An arginine on one of the target's strands offers its positive charge to the binder, with a tyrosine, a methionine and more arginines nearby. The target is an RTX toxin-activating lysine-acyltransferase from an unclassified Limnohabitans, possibly just one domain of it.

Target sequence: MQYGNLIITAPALNAPGHSEAEIFGSIVWLAMHANNKNRLPLQELSQWLLPALRTQQFILASENIDGQIRPVAYMSWANLTAEIESRYVDNPDEGLSPQEWAVGDRMWVIDWMTPFGHSKVFRRAVGAALTGCCFKSLYHRGGDRGFRVMLFRGDHVSLVQAKQWWKNRPILARRATQLEDEVNRTSS

Starting binder, a 66-residue minibinder with two helices: GFSRQEEKEMLDDMLEELKSIKRELEKAKKNGNKEDVKIIEEAIRQLREDIRELEEYIKEEEEKEQ

Modelled complex:
């Protein structure tokens, strides 16, 4: 799949890439350049990378740079139950176990890496690739200002459709009640 | 957390979302869908507030770097 200059690898979205080993290596290479990943112990790959690969719940983007195909962007998501969503929002530092990534219908961005400045074009590519999806991410505000739930929708989902989707799948976490009050005042 | 570049890119996303929502508003008005118009107008108000808040945060952080 192509999106502008981006070559998209997303096996679950009918955009298959190279071998699983090449995909794994590309994502690890990106992680070495990403400030949020480049200091994590190697053993944590079993917690954040392998579950995404096993479920195929990821999008990898590459670019042709001087005749060389280089990875430039990556995101992954999990599909949570209401209970796991509640725990994730209340205790995000606990993260998800590998078995929790594909067990429900509440879609959350888990990892996002764009270490070379491709975040804007990659967000557009993700909106095109996840064109019928409604999903969320948990954004850590700077300082001690807590967390913010960011709401996203694919390119073919209208705002009204997305609001109906969220209405049917409320976040029931204690911390999310506070976060949704802030989001409803600022982003819905 | 996020780099200054990532914060500015989030702001760009909010501005693009605002443009998309305004197009949906015009479509809903043309189709006479009064309930959708109300929903979309409220979303526009809330998103503009979010944009203003993030713009102020970015401006404050840039001033600290000088």

All structures here are computed, and so is every verdict on whether binding rises, falls or holds. The arginine is the target's R153, which initially pairs with binder residues E17 and E24. Each round makes substitutions in the working design, the best binder so far, and is compared with it.

## Round 1: E17Y and S20L

Is complex formation predicted to be favoured or disfavoured by E17Y with S20L?

Result: Disfavoured. On the binder's first helix, E17 forms a salt bridge with target R153, and S20 grazes the same arginine. The variant cannot be placed reliably. Losing the charge pair is a plausible cause, but the substitutions are not separated here.

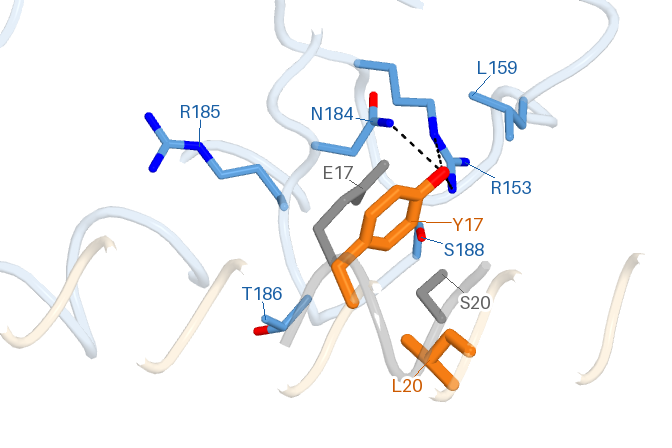
E17Y and S20L near target R153 and L159, with old side chains gray, new ones orange and target residues blue. Throughout, dashed lines are the polar contacts of just the one model drawn; the discussion ignores those that don't recur across predictions.

## Round 2: M10V

Does M10V weaken or strengthen the binder's modelled grip?

Result: It strengthens it. In the first helix, methionine rests against target Y139, whereas valine reaches both Y139 and M150. The binder shifts, bringing its D13 against target F152 and its S20 into a hydrogen bond with R153, while its F2 and A43 lose packing. A compact hydrophobic side chain may let the helix settle better. M10V joins the working design.

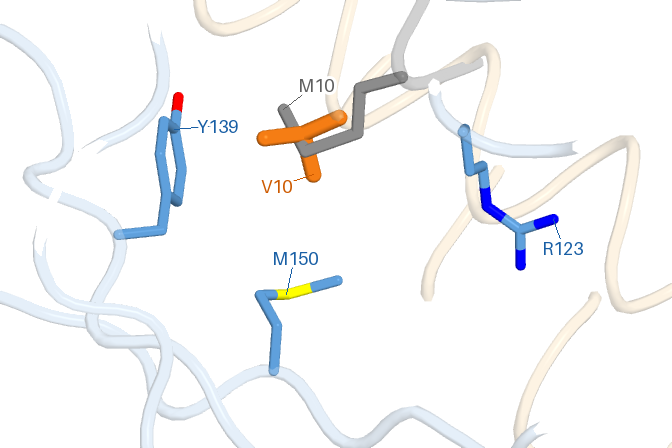
M10V with target R123, Y139 and M150.

## Round 3: F2Y

Does the F2Y variant retain, exceed or fall short of the working design's predicted binding?

Result: It retains it. Neither ring holds a lasting target contact from this loop position, so the added hydroxyl apparently has little to do. Binder D13 loses its packing on target F152 without evident cost. F2 stays.

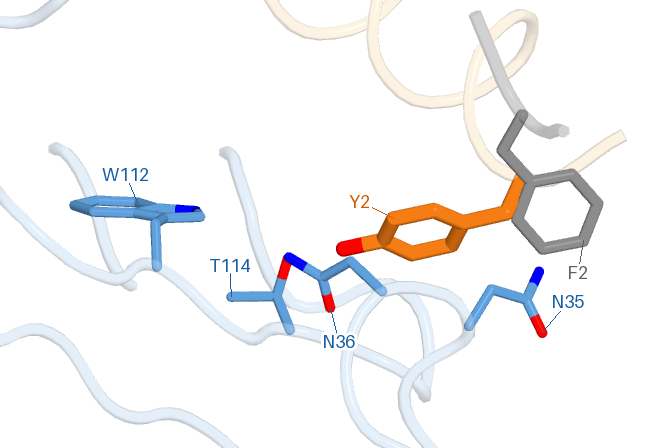
F2Y with target N35, N36, W112 and T114.

## Round 4: E7L

Is it correct to say that E7L outperforms the working design in computed binding?

Result: No, it underperforms. The first-helix glutamate lightly brushes target Y139, R141 and G142, and leucine brushes only Y139. The binder moves, its F2 regaining Y139 and its D13 leaving F152. An acid may suit the neighbourhood of R141 better, though such faint contacts explain little. E7 stays.

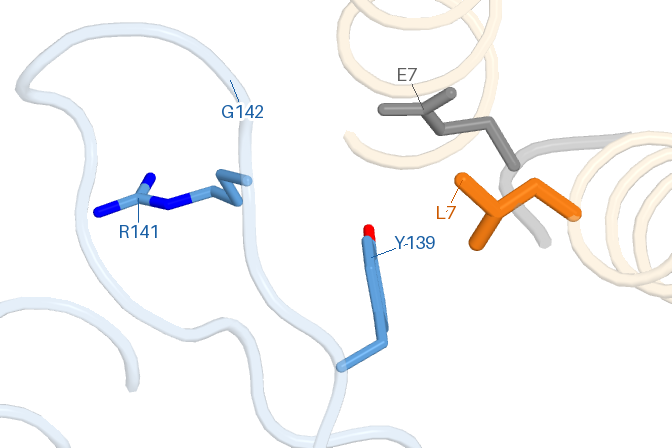
E7L with target Y139, R141 and G142.

## Round 5: D13E and E24M

D13E with E24M: good idea or bad idea for predicted binding?

Result: Bad idea; it drops sharply, and no dependable pose emerges. Binder D13 has a salt bridge to target R123 and lies against F152. Binder E24 pairs with R153, nestles against S158 and L159, and hydrogen-bonds to the L159 backbone. D13E keeps its charge, whereas methionine cannot replace those polar bonds, so E24M is the likelier, though unproven, cause.

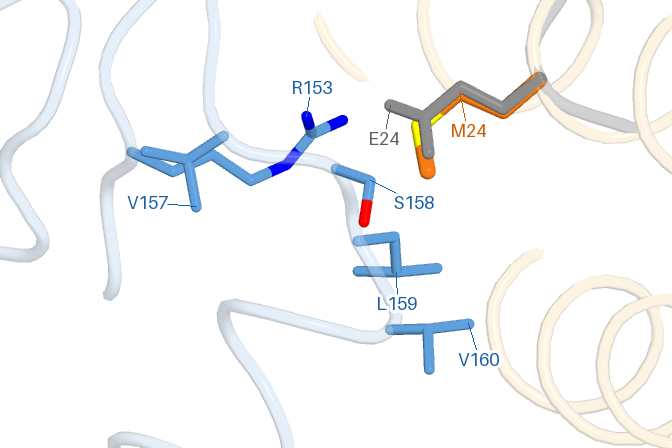
E24M near target R153, S158 and L159, with the variant laid onto the earlier design's pose.

## Round 6: E17R and Q46L

Do E17R and Q46L together favour or disfavour the modelled complex?

Result: They strongly disfavour it, leaving its arrangement uncertain. Q46, on the binder's second helix, has no stable target partner beforehand. E17R puts a positive charge where an acid paired with target R153, so repulsion is a reasonable suspect, although Q46L may contribute.

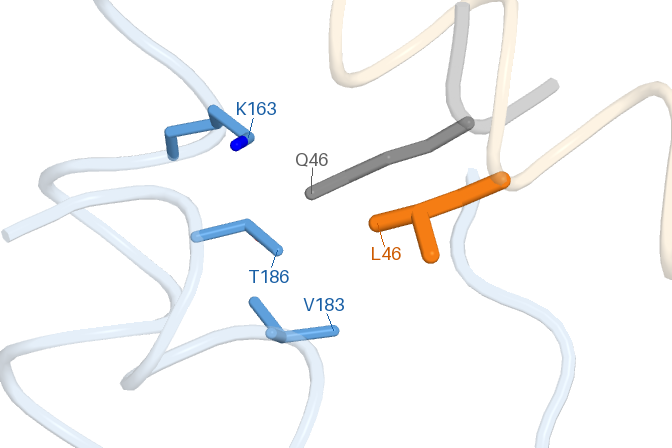
Q46L with target K163, V183 and T186.

## Round 7: A43V

Would you expect A43V to loosen or tighten the grip on the target?

Result: It greatly loosens the predicted grip. This second-helix alanine only skims target L159 and K163, yet with valine no convincing pose is found. The branched side chain may crowd the site or suit the helix less well; the light contacts do not settle why.

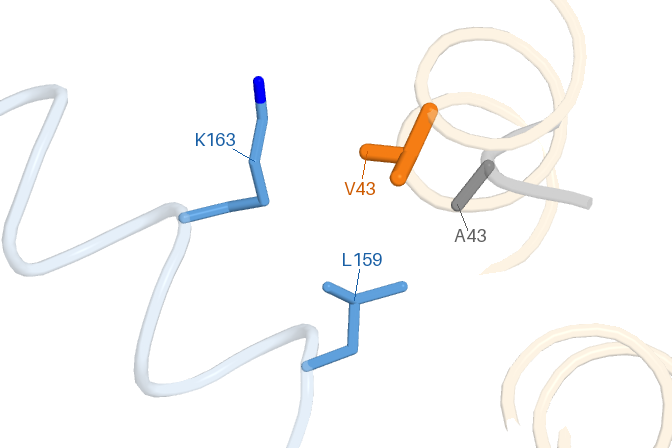
A43V with target L159 and K163.

## Round 8: E17I

Does E17I match, exceed or fall short of the working design in computed binding?

Result: It falls far short, with no reliable placement on the target. This time the acid that pairs with target R153 is removed on its own. Together with the tyrosine and arginine variants, this suggests that binder position 17 needs its negative charge.

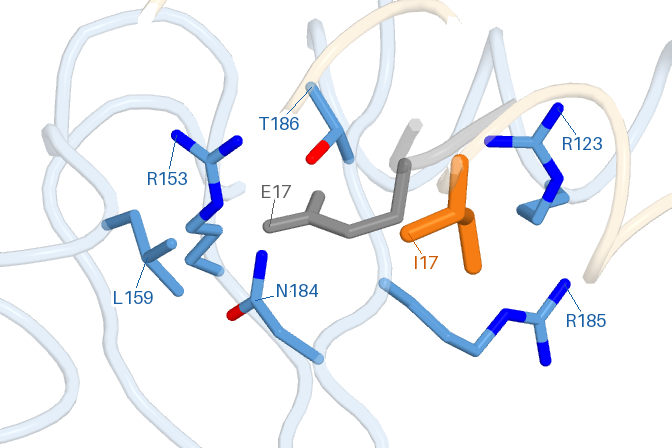
E17I with target R123, R153 and L159.

## Round 9: E24N

Is E24N predicted to outperform the working design?

Result: No, it does far worse, and its pose is unresolved. Asparagine is polar, but shorter than glutamate and uncharged. It cannot form the salt bridge to target R153 and may not reach the L159 backbone. Methionine also lacks that charge, so both variants point to a need for glutamate here.

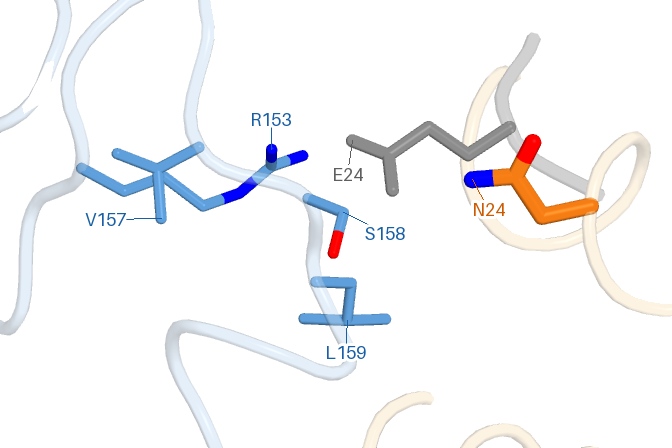
E24N with target R153, V157, S158 and L159.

## Round 10: I40L

Is I40L a good or a bad move for modelled binding?

Result: A bad move; it falls steeply. The second-helix isoleucine makes only glancing contact with target L159 and V160, and leucine yields no trustworthy pose. The two are equal in size, so branching may matter, perhaps for packing between the binder's helices. The target contacts alone do not explain the loss.

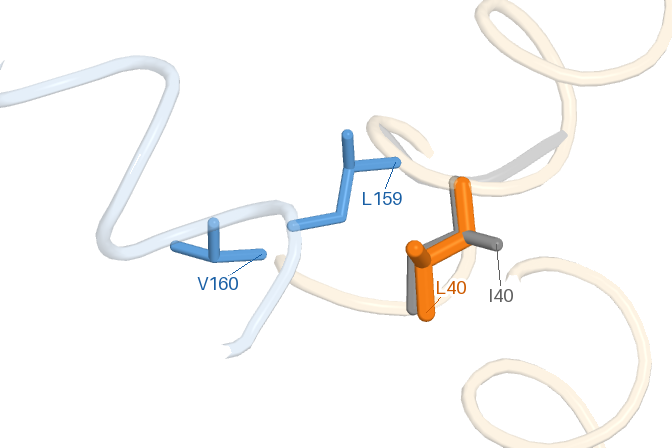
I40L near target L159 and V160, with the variant laid onto the earlier design's pose.

## Round 11: D36Y

Is complex formation expected to be favoured or disfavoured by D36Y?

Result: Heavily disfavoured. The small aspartate in the binder's second helix sits against target V160, and the tyrosine variant has no well-defined pose. A ring might seem a good partner for valine, but there may be too little room for one.

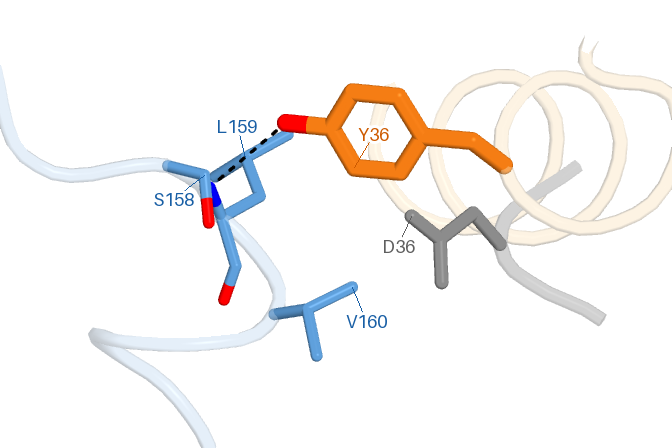
D36Y with target S158, L159 and V160.

## Round 12: D50E

Does D50E weaken or strengthen the computed grip?

Result: Neither; it is essentially unchanged. From the second helix, both acids lie against target R148 and form a salt bridge with it. The binder shifts, apparently accommodating the extra length without benefit. The working design keeps D50.

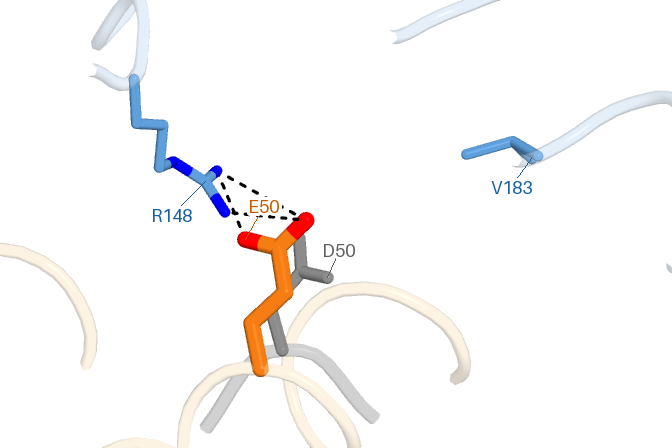
D50E with target R148 and V183.

## Round 13: D13Y

Does D13Y retain, exceed or fall short of the working design's predicted binding?

Result: It exceeds it. Tyrosine gives up the salt bridge to target R123 but still packs against R123 and F152, adds M150, and hydrogen-bonds to the L151 backbone. Covering this hydrophobic surface while making a polar bond probably outweighs the lost charge pair. Elsewhere, binder F2 meets target H140 and binder E6 bonds to N36, while binder Y57 leaves R145. D13Y is carried forward.

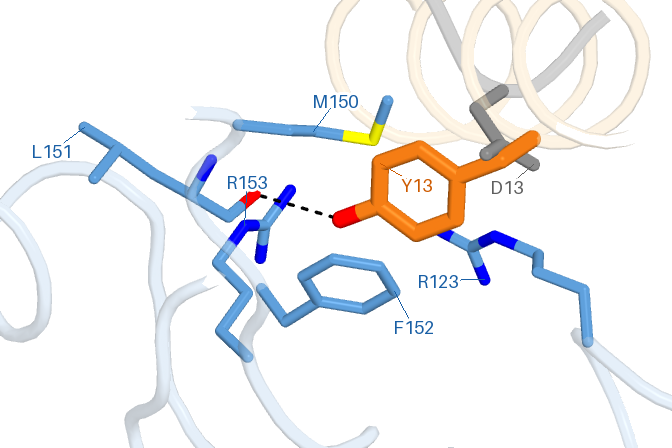
D13Y with target R123, M150, L151, F152 and R153.

## Round 14: E56Q

Is it fair to say that E56Q improves on the working design's modelled binding?

Result: No, the two are on par. The second-helix glutamate is only marginally in touch with target R145, and glutamine has no steady partner, so this charge seems dispensable. Binder I39 gains target V160, while binder D12 loses a hydrogen bond to S119. E56 stays.

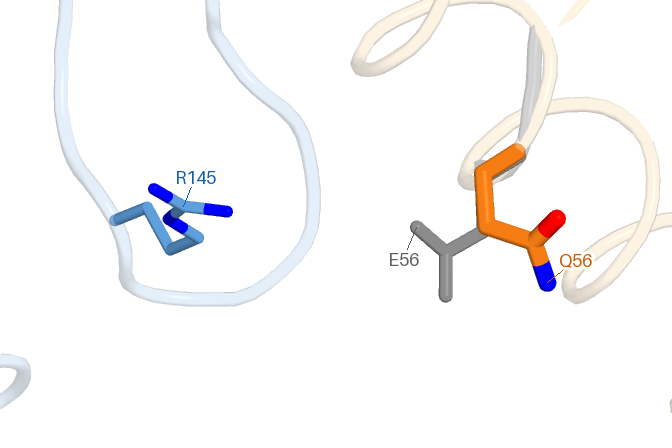
E56Q with target R145.

## Round 15: E6D and I40F

E6D plus I40F: helpful or harmful for predicted binding?

Result: Very harmful. Binder E6 packs against and hydrogen-bonds to target N36, which the shorter aspartate scarcely reaches. Phenylalanine at 40 rests on target L159 as isoleucine does, and binder Y57 gains R141. Either substitution could be responsible, though the leucine result already suggests that position 40 is sensitive to shape.

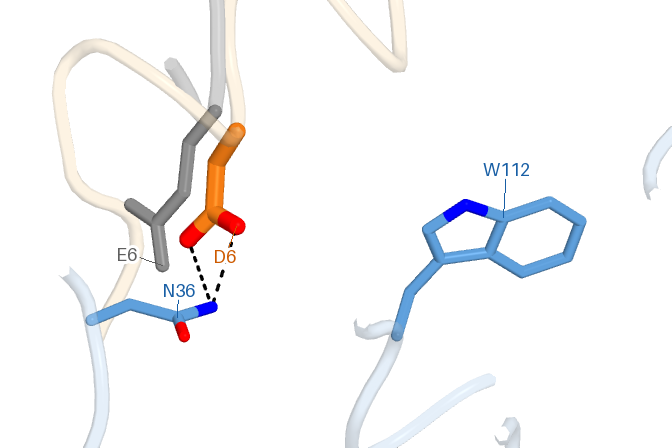
E6D with target N36 and W112.

## Round 16: V10K and I39Y

Is the computed complex favoured or disfavoured by V10K with I39Y?

Result: Disfavoured. Lysine keeps valine's contact with target Y139, and tyrosine at 39 adds L159 to the existing K163 contact. Binder Q5 also gains target N35 and P115. However, binder Y13 loses M150 and its bond to the L151 backbone, and binder D12 loses S119. A long, charged side chain at 10 may unsettle the nearby tyrosine, but neither substitution is tested alone.

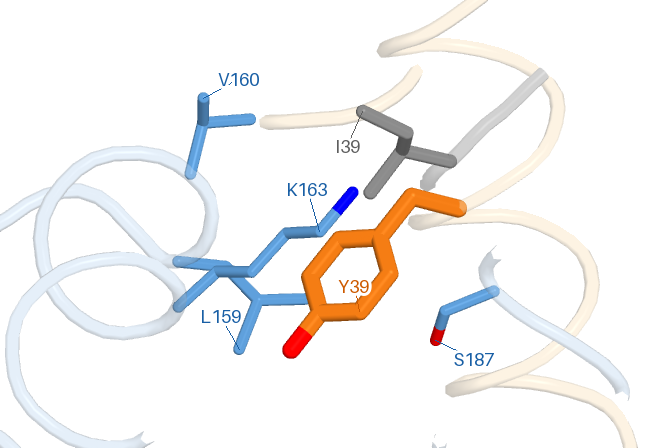
I39Y with target L159, V160, K163 and S187.

## Round 17: D50L

Should D50L be expected to slacken or strengthen the binder's grip?

Result: It strengthens the predicted grip. The salt bridge to target R148 disappears, and leucine hardly contacts that residue. The binder shifts so that its E16 pairs with target R123, its I40 meets V160 and its Y57 returns to R145, while its E6 and E9 lose bonds to N36 and T114. The gain may come from this repositioning or from leucine's preference for helices. D50L is kept.

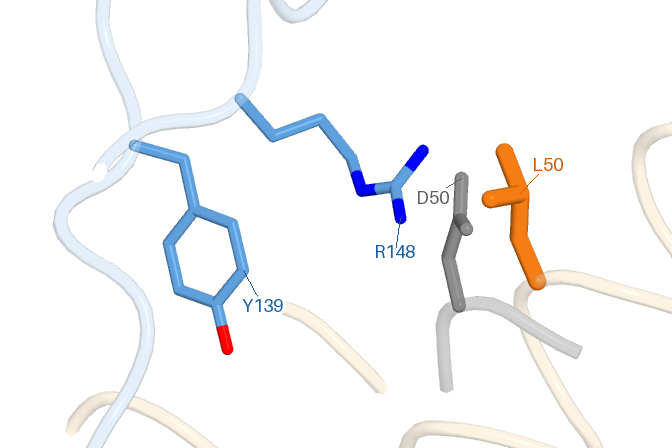
D50L with target Y139 and R148.

## Round 18: M14D and E49A

Does M14D with E49A retain, exceed or fall short of the working design's computed binding?

Result: It exceeds it. Binder position 14 trades packing on target M150 for a salt bridge to R148, the arginine that lost its partner with D50L. Position 49 has no lasting target contact as either residue, and binder E24 gains packing on L159. The new charge pair is the likelier explanation, though it is not isolated. Both substitutions are kept.

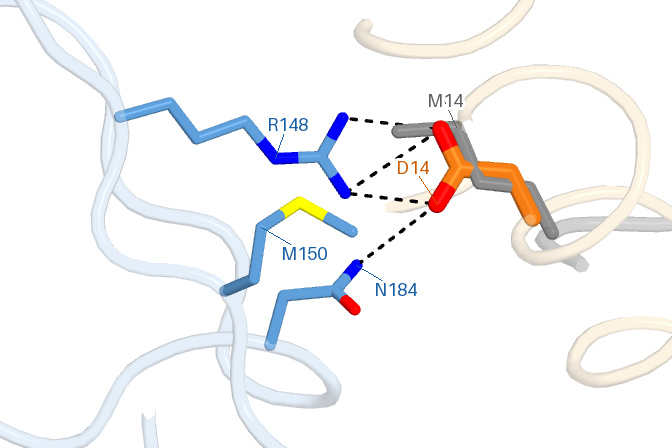
M14D with target R148, M150 and N184.

## What this target wants

The best design overall carries M10V, D13Y, M14D, E49A and D50L. It is predicted to bind far better than the starting design, with a confidently modelled interface.

Final sequence: GFSRQEEKEVLDYDLEELKSIKRELEKAKKNGNKEDVKIIEEAIRQLRALIRELEEYIKEEEEKEQ

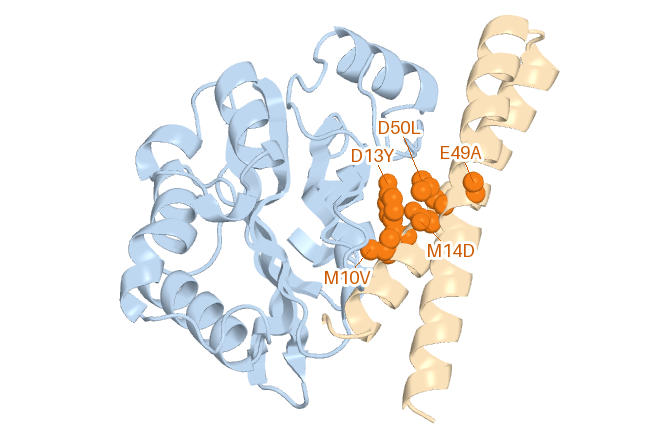
The whole final complex, with the target pale blue, the binder pale orange and side chains that differ from the start as orange spheres.

The predictions favour a first helix that offers acids to the target's basic residues. Binder E17 and E24 pair with R153, supported by a hydrogen bond from S20, and every variant replacing either glutamate fares worse. In the final model, binder D14 also pairs with R148, and E16 with K120, R123 and R124. Among these charges, the favoured design places a compact valine at 10 against target Y139 and M150, and a tyrosine at 13 that covers M150 and F152 and bonds to the L151 backbone.

Around target L159, V160 and K163, the predictions favour keeping binder I21, D36, I39, I40 and A43. Farther along the second helix, binder E53 and Y57 engage the target loop around R145, and position 50 does better with leucine than with an acid. The modelled changes to avoid are removing the acids facing R153, putting leucine at 7, adding bulk at 36 or 43, and reshaping the side chain at 40.